# Designing a minibinder for a Gammaproteobacteria lysozyme inhibitor protein

The target is a C-type lysozyme inhibitor domain-containing protein from Gammaproteobacteria.

Target sequence: MKKLIMAILLSIAVPAIAQAKPATCQIEDSGKTIYKGKCNFDPQGNGSFYISHPSFAKKLNFEGIMVWIESKDQAVVQATKLSGGASTWGEATRSQKEKACWVGDWFKVCTWAQ

Starting binder: MEFSEEERRKIFFQIMNELREKLPERKRKKLKPSDFYSAFMMKDGMEIAYKKIRELVAKLEAQ

Co-folded model of the target and the binder:
């Protein structure tokens, strides 16, 4: 079983761990901004990405947000839990007015390069 | 020594990206990374979740 995982590792570039790019993030809950400020933006391939910041744990009670791209304008969004694993927030659509933003039923997640 | 959480997350993304690319485009939505992430990230969960992911992929390829 370590053999299978080691074989998979050989097929990926060893990521520059802790080399996520600085960004600006805005997170909304039910139309209200619960975070706006610096964040770490970690692209994961196919447009999918993970955002995090050390302050998320205390301010927001989660570790980070995973945006899983399903198609050009469709994603599934999960918050990674402090206890491990993730809580699915739901499906999201890319905003046409704010193309940096992914909008779900009750949430919005925006990221901008710095 | 052991993989960090960040490393496990990147391994998971790589696995899912590679496996989804093997499927016909219309079947890719049936292999949702969000369905497996929590199980994969649990302590000692990588191998167990990977086996389940591979089982689903094999089923989808056979249809």
């Amino acid at each position: 079983m370590k053999k299978l995982i080691m074989a998979i590792l050989l097929s990926i570039a060893v990521p520059a761990i802790a080399q996520a790019k600085p960004a600006t993030c805005q997170i909304e809950d039910s139309g209200k901004t619960i975070y706006k400020g610096k964040c770490n933006f970690d692209p994961q391939g196919n447009g999918s990405f993970y955002i995090s910041h050390p302050s998320f744990a205390k301010k927001l009670n989660f570790e980070g947000i995973m945006v899983w791209i399903e198609s050009k304008d469709q994603a599934v969004v999960q918050a990674t839990k402090l206890s491990g694993g993730a809580s699915t927030w739901g499906e999201a659509t890319r905003s046409q007015k704010e193309k940096a933003c992914w909008v779900g039923d009750w949430f919005k997640v925006c990221t901008w390069a710095q | 020594m052991e993989f960090s959480e960040e490393e496990r997350r990147k391994i998971f993304f790589q696995i899912m990206n590679e496996l989804r690319e093997k499927l016909p485009e219309r079947k890719r939505k049936k292999l949702k990374p969000s369905d497996f992430y929590s199980a994969f990230m649990m302590k000692d969960g990588m191998e167990i979740a990977y086996k389940k992911i591979r089982e689903l992929v094999a089923k989808l390829e056979a249809q």

All structures and outcomes described here were computed, not measured by experiment.

## The first helix and its surroundings

The first variant was Lys10→Arg + Tyr50→Val. The binder's Lys10 formed a salt bridge with target Asp42, while its Tyr50 rested on target Ile8. Predicted binding was preserved, and the starting sequence remained the working design. Arginine kept the salt bridge and valine still reached Ile8, so each apparently supplied similar chemistry.

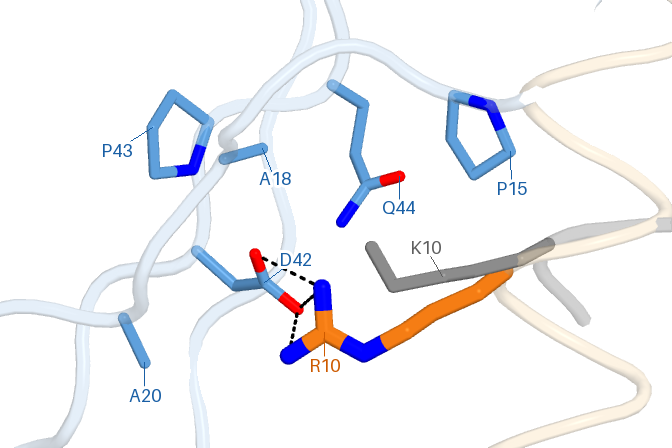
Lys10→Arg near target Asp42, Pro43 and Gln44, with the old side chain gray, the new one orange and target residues blue. In every panel, a dashed line is a polar contact in that particular model; the discussion ignores those that don't recur across predictions.

Next came Ile11→Pro + Arg20→Glu. Binder Ile11 lay against target Leu9, and Arg20 had no lasting partner on the target. By the model's reckoning, this was a far weaker binder than the working design. It could not be placed reliably on the target. Proline lacks the backbone NH that a helix needs, making it the likelier cause, though the pair was not separated.

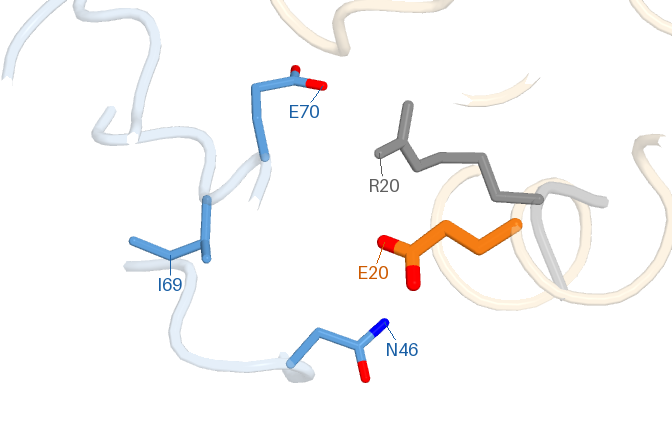
Arg20→Glu near target Asn46, Ile69 and Glu70, with the variant laid onto the earlier design's pose.

Arg9→Tyr + Glu21→Tyr replaced a binder arginine lying across target Tyr50 and Met66, along with a glutamate that made no regular contact. The pair was predicted to be unfavorable for binding. The resulting pose was uncertain, so the contacts offer no explanation.

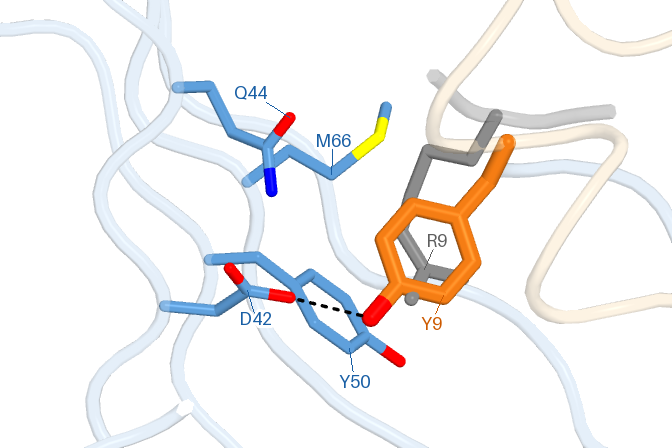
Arg9→Tyr beside target Asp42, Gln44, Tyr50 and Met66.

Glu6→Pro removed a negative charge from the binder close to the target's equally negative Asp42. With this mutation, modelled binding held steady, and Glu6 stayed. Proline made no consistent target contact. The repulsion probably cost little, and helices tolerate proline better near their start.

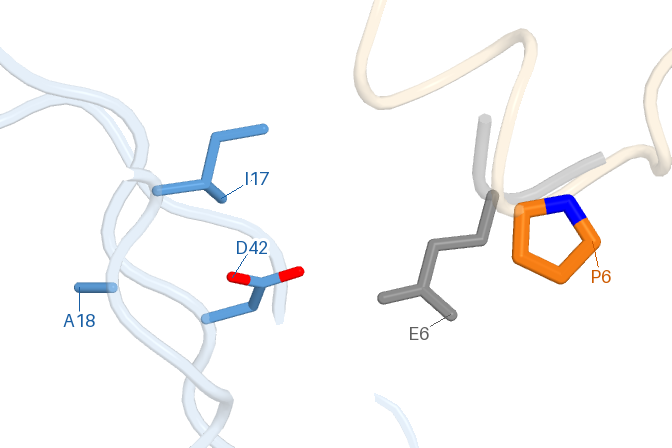
Glu6→Pro near target Ile17, Ala18 and Asp42.

## Around the target's Trp68

Pro33→Phe + Ser34→Ala altered the binder's third helix. Both original residues touched target Trp68, and Ser34 also met Val76 and hydrogen-bonded through its backbone to Gln78. Predicted affinity improved greatly, and this became the working design.

Phe33 lay against Trp68, while Ala34 kept the Val76 contact and the backbone bond. Binder Phe13 also shifted from target Met66 toward Gly45 and Asn46. A broader side chain and one less hydroxyl plausibly suited this nonpolar patch, but neither mutation can be credited alone.

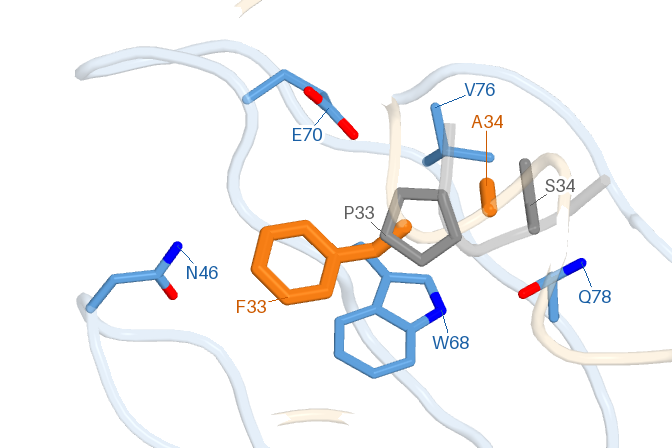
Pro33→Phe + Ser34→Ala beside target Trp68, Val76 and Gln78.

Phe13→Val then shrank the binder side chain that sat against target Gln44, Gly45 and Asn46. Computed binding was greatly enhanced, and the mutation was carried forward. Valine touched Gln44 and Trp68, and binder Glu5 now reached target Thr80. The phenyl ring may have been too bulky for the helix to settle comfortably.

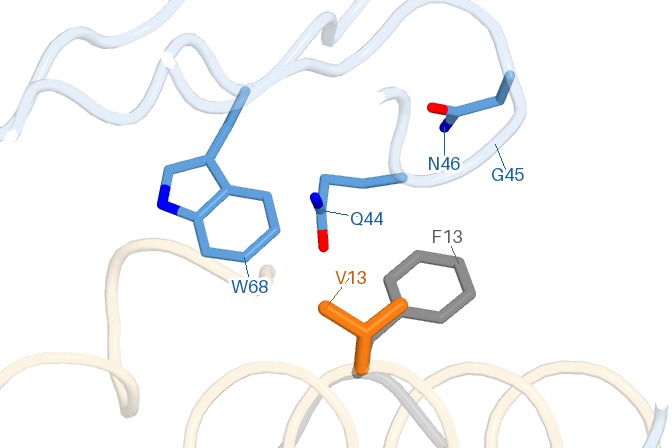
Phe13→Val among target Gln44, Gly45, Asn46 and Trp68.

## Facing the target's Asp42 and Glu63

Arg9→Lys + Lys10→Glu changed the binder residue resting on target Tyr50 and Met66, and the one paired with target Asp42. The model judged this a much weaker binder than the working design. No dependable pose emerged. Glutamate would turn the attraction to Asp42 into repulsion, although losing arginine's flat guanidinium group may also have mattered.

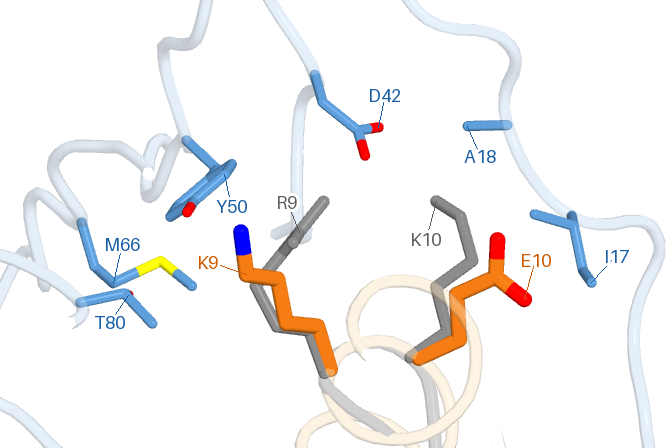
Arg9→Lys + Lys10→Glu near target Asp42, Tyr50 and Met66, with the variant laid onto the earlier design's pose.

Glu5→Ser + Lys10→Arg followed. Binder Glu5 hydrogen-bonded to target Tyr50 and touched Thr80, but sat near the like-charged Glu63. Lys10 still bridged to target Asp42. The combination was predicted to favor binding and became the working design.

Ser5 hydrogen-bonded to Glu63, and binder Arg9 gained a salt bridge to that same glutamate. Arg10 held Asp42 and added a hydrogen bond to the backbone of target Ala18. Removing the competing negative charge probably helped, though Ser5 was never tested alone.

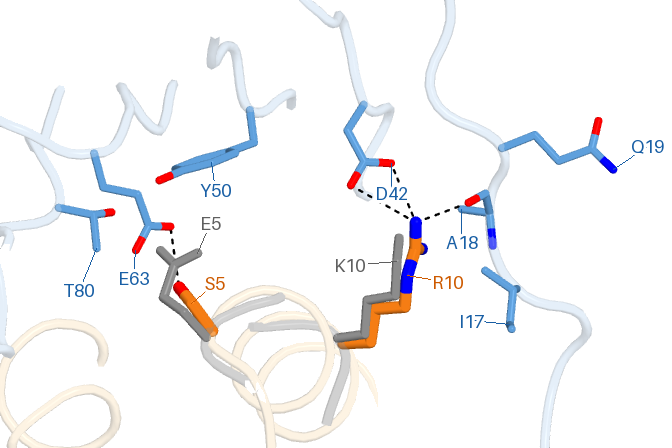
Glu5→Ser + Lys10→Arg near target Ala18, Asp42, Tyr50 and Glu63.

## The nonpolar patches and their edges

Phe12→Val + Tyr50→Met swapped out two binder aromatics: Phe12 on target Trp68, and Tyr50 on target Leu4 and Ile8. With these mutations, predicted binding weakened sharply. The binder shifted, Val12 had no stable contact, Met50 met target Ile12, and binder Phe3 left target Ile5 and Leu9. Since position 50 had earlier accepted valine, losing the Phe12 ring is the more likely explanation.

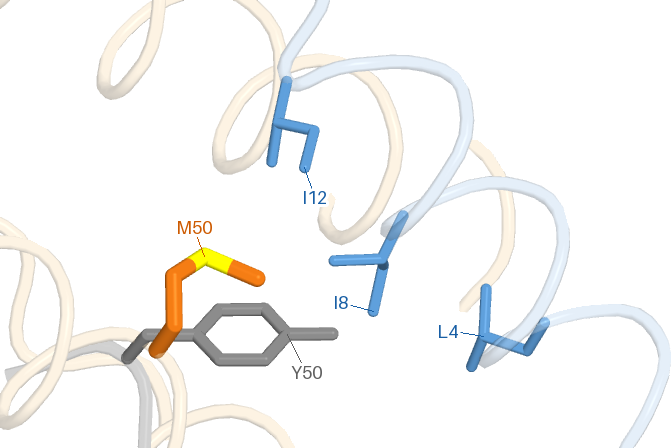
Tyr50→Met near target Leu4, Ile8 and Ile12.

Phe33→Met exchanged another binder ring on target Trp68 for a flexible chain. Modelled affinity was maintained, and Phe33 was kept. Methionine still lay against the tryptophan, suggesting that this position needed nonpolar surface more than an aromatic ring.

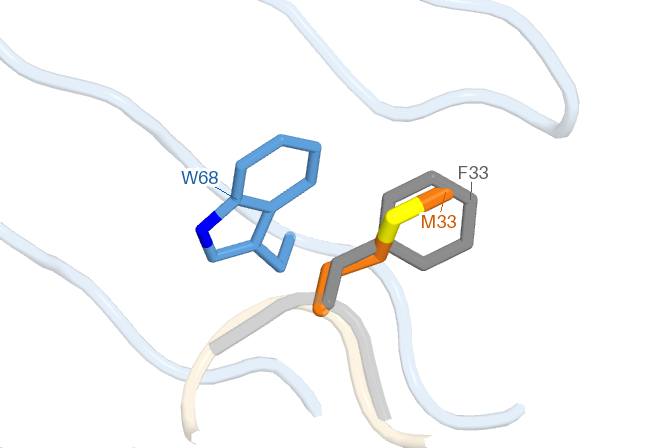
Phe33→Met against target Trp68.

In Glu6→Tyr + Val13→His, the outgoing binder residues were the glutamate near target Asp42 and the valine on target Trp68. Computed binding was diminished. Tyr6 only grazed target Ile17, Ala18 and Asp42. His13 touched target Gln44 and hydrogen-bonded to its backbone, but left Trp68. As with phenylalanine, a ring at position 13 may have fitted less well than valine, although Tyr6 could share the blame.

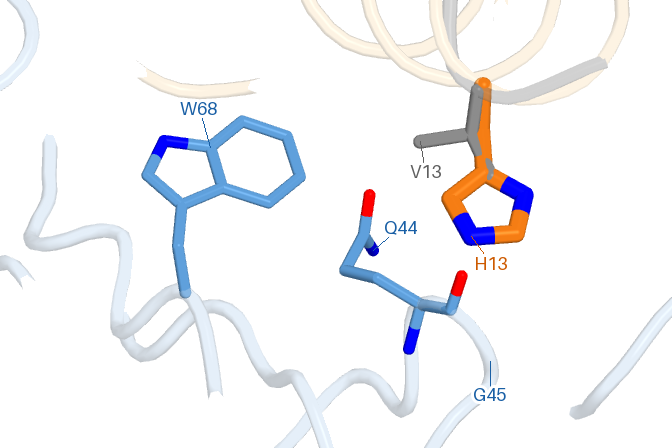
Val13→His near target Gln44, Gly45 and Trp68.

Ile11→Pro + Met46→Arg replaced binder residues touching Leu9 and Ile5, respectively, on the target's N-terminal helix. The model rated this variant far below the working design. Neither new residue held a contact, binder Phe3 lost Ile5 and Leu9, and binder Arg9 traded target Glu63 for Asp42. A helix-breaking proline and a charge facing a greasy surface could each have disrupted this patch.

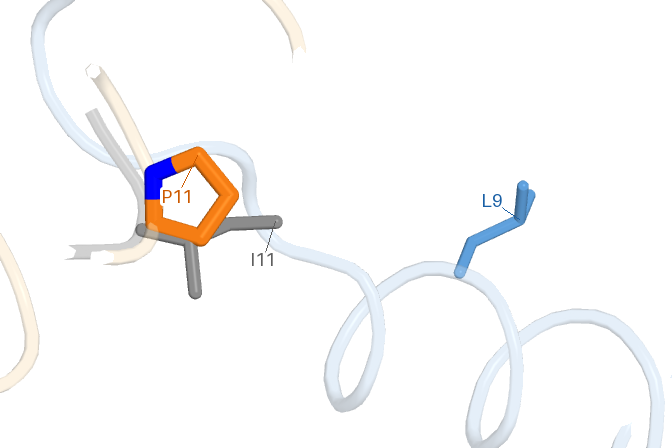
Ile11→Pro beside target Leu9.

Glu2→Tyr changed a residue in the binder's opening loop that only brushed target Lys2. It was predicted to be neutral for binding and was not adopted. Tyrosine found no regular partner, as might be expected on the fringe of an interface.

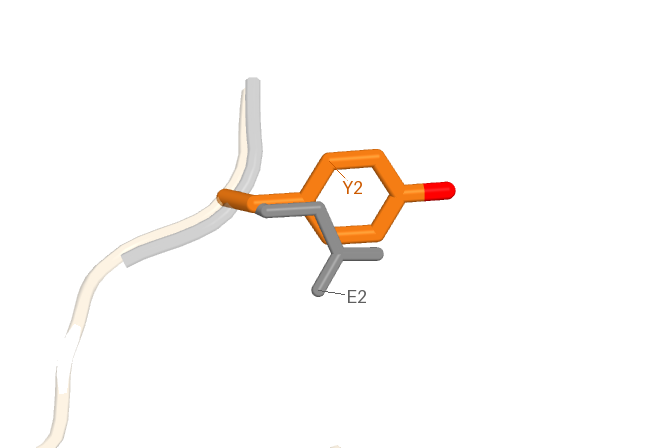
Glu2→Tyr, with no target residue close enough to be drawn.

## Along the target's strands

Glu6→Phe + Phe33→Tyr revisited the binder positions near target Asp42 and on target Trp68. With this pair, computed binding held steady, leaving the working design unchanged. Phe6 skimmed Asp42, and Tyr33 kept the Trp68 contact. Tyrosine presumably offered much the same packing surface as phenylalanine and methionine.

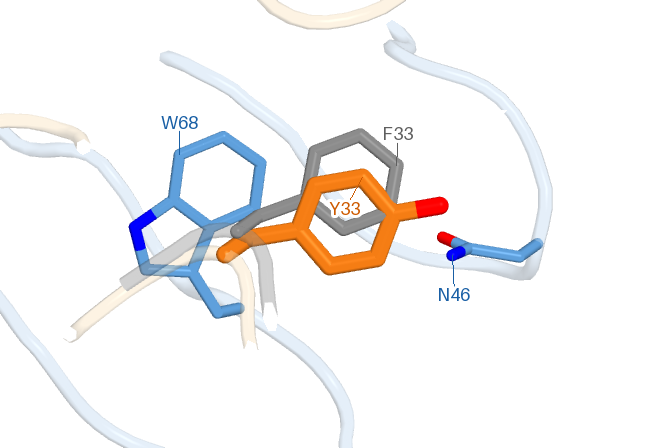
Phe33→Tyr near target Asn46 and Trp68.

Glu18→Pro + Ala34→Leu came next. Binder Glu18 touched target Ile12, while Ala34 nestled against target Trp68 and Val76, its backbone bonded to Gln78. Predicted affinity worsened greatly. The model found no convincing placement. Proline could have bent the first helix, leucine could have crowded alanine's niche, or both.

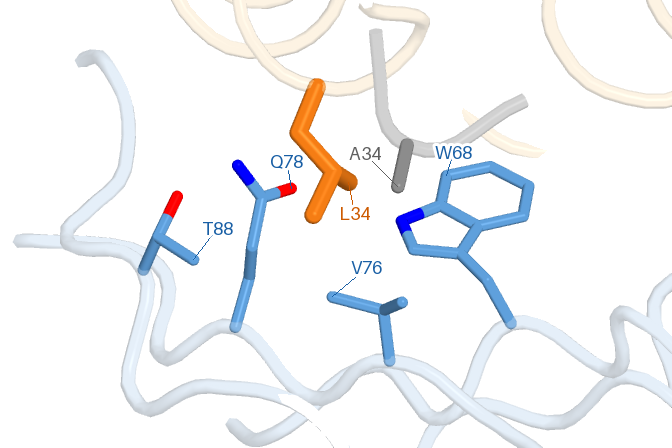
Ala34→Leu among target Trp68, Val76, Gln78 and Thr88.

Arg9→Gly removed the binder side chain that spanned target Tyr50 and Met66 and paired with Glu63. Modelled binding was greatly diminished. Glycine made only glancing contact with target Gln44, and binder Tyr37 lost its hydrogen bond to target Thr80. This single mutation suggests that arginine's combination of reach, packing and charge mattered, though glycine may also have loosened the helix.

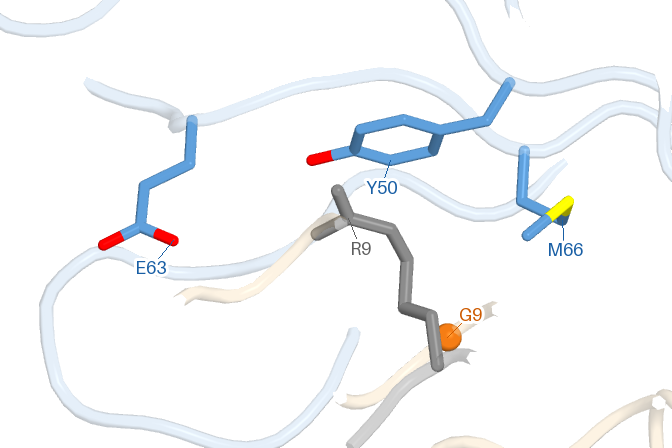
Arg9→Gly near target Tyr50, Glu63 and Met66.

## The resulting design

The best design carried Glu5→Ser + Lys10→Arg + Phe13→Val + Pro33→Phe + Ser34→Ala. It was predicted to bind far better than the starting sequence, with a confidently modelled interface.

Final binder: MEFSSEERRRIFVQIMNELREKLPERKRKKLKFADFYSAFMMKDGMEIAYKKIRELVAKLEAQ

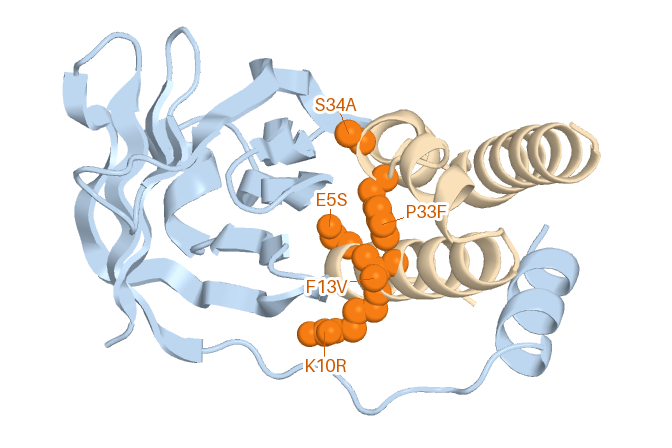
The final complex, with the target pale blue, the binder pale orange and side chains that differ from the start as orange spheres.

## What this target wants from a binder

Around target Trp68, the predictions favor nonpolar side chains of well-matched size: phenylalanine at binder position 12, compact valine at 13 and small alanine at 34. Position 33 accepted phenylalanine, methionine or tyrosine. Binder Tyr37 also covered this patch, though it was never varied.

Opposite target Glu63 and Asp42, they favor arginine at binder position 9, a positive charge at 10 and a small, neutral hydrogen-bonding residue at 5. Along the target's N-terminal helix, the models support keeping the nonpolar surface of binder Phe3, Ile11, Ile15, Met46 and Tyr50. Binder positions 2 and 6 appeared permissive.

The predictions argue against replacing binder Arg9. With less certainty, because these mutations came in pairs, they also discourage proline in the middle of the first helix, negative charge at 10, a small residue at 12, bulk at 34 and charge at 46.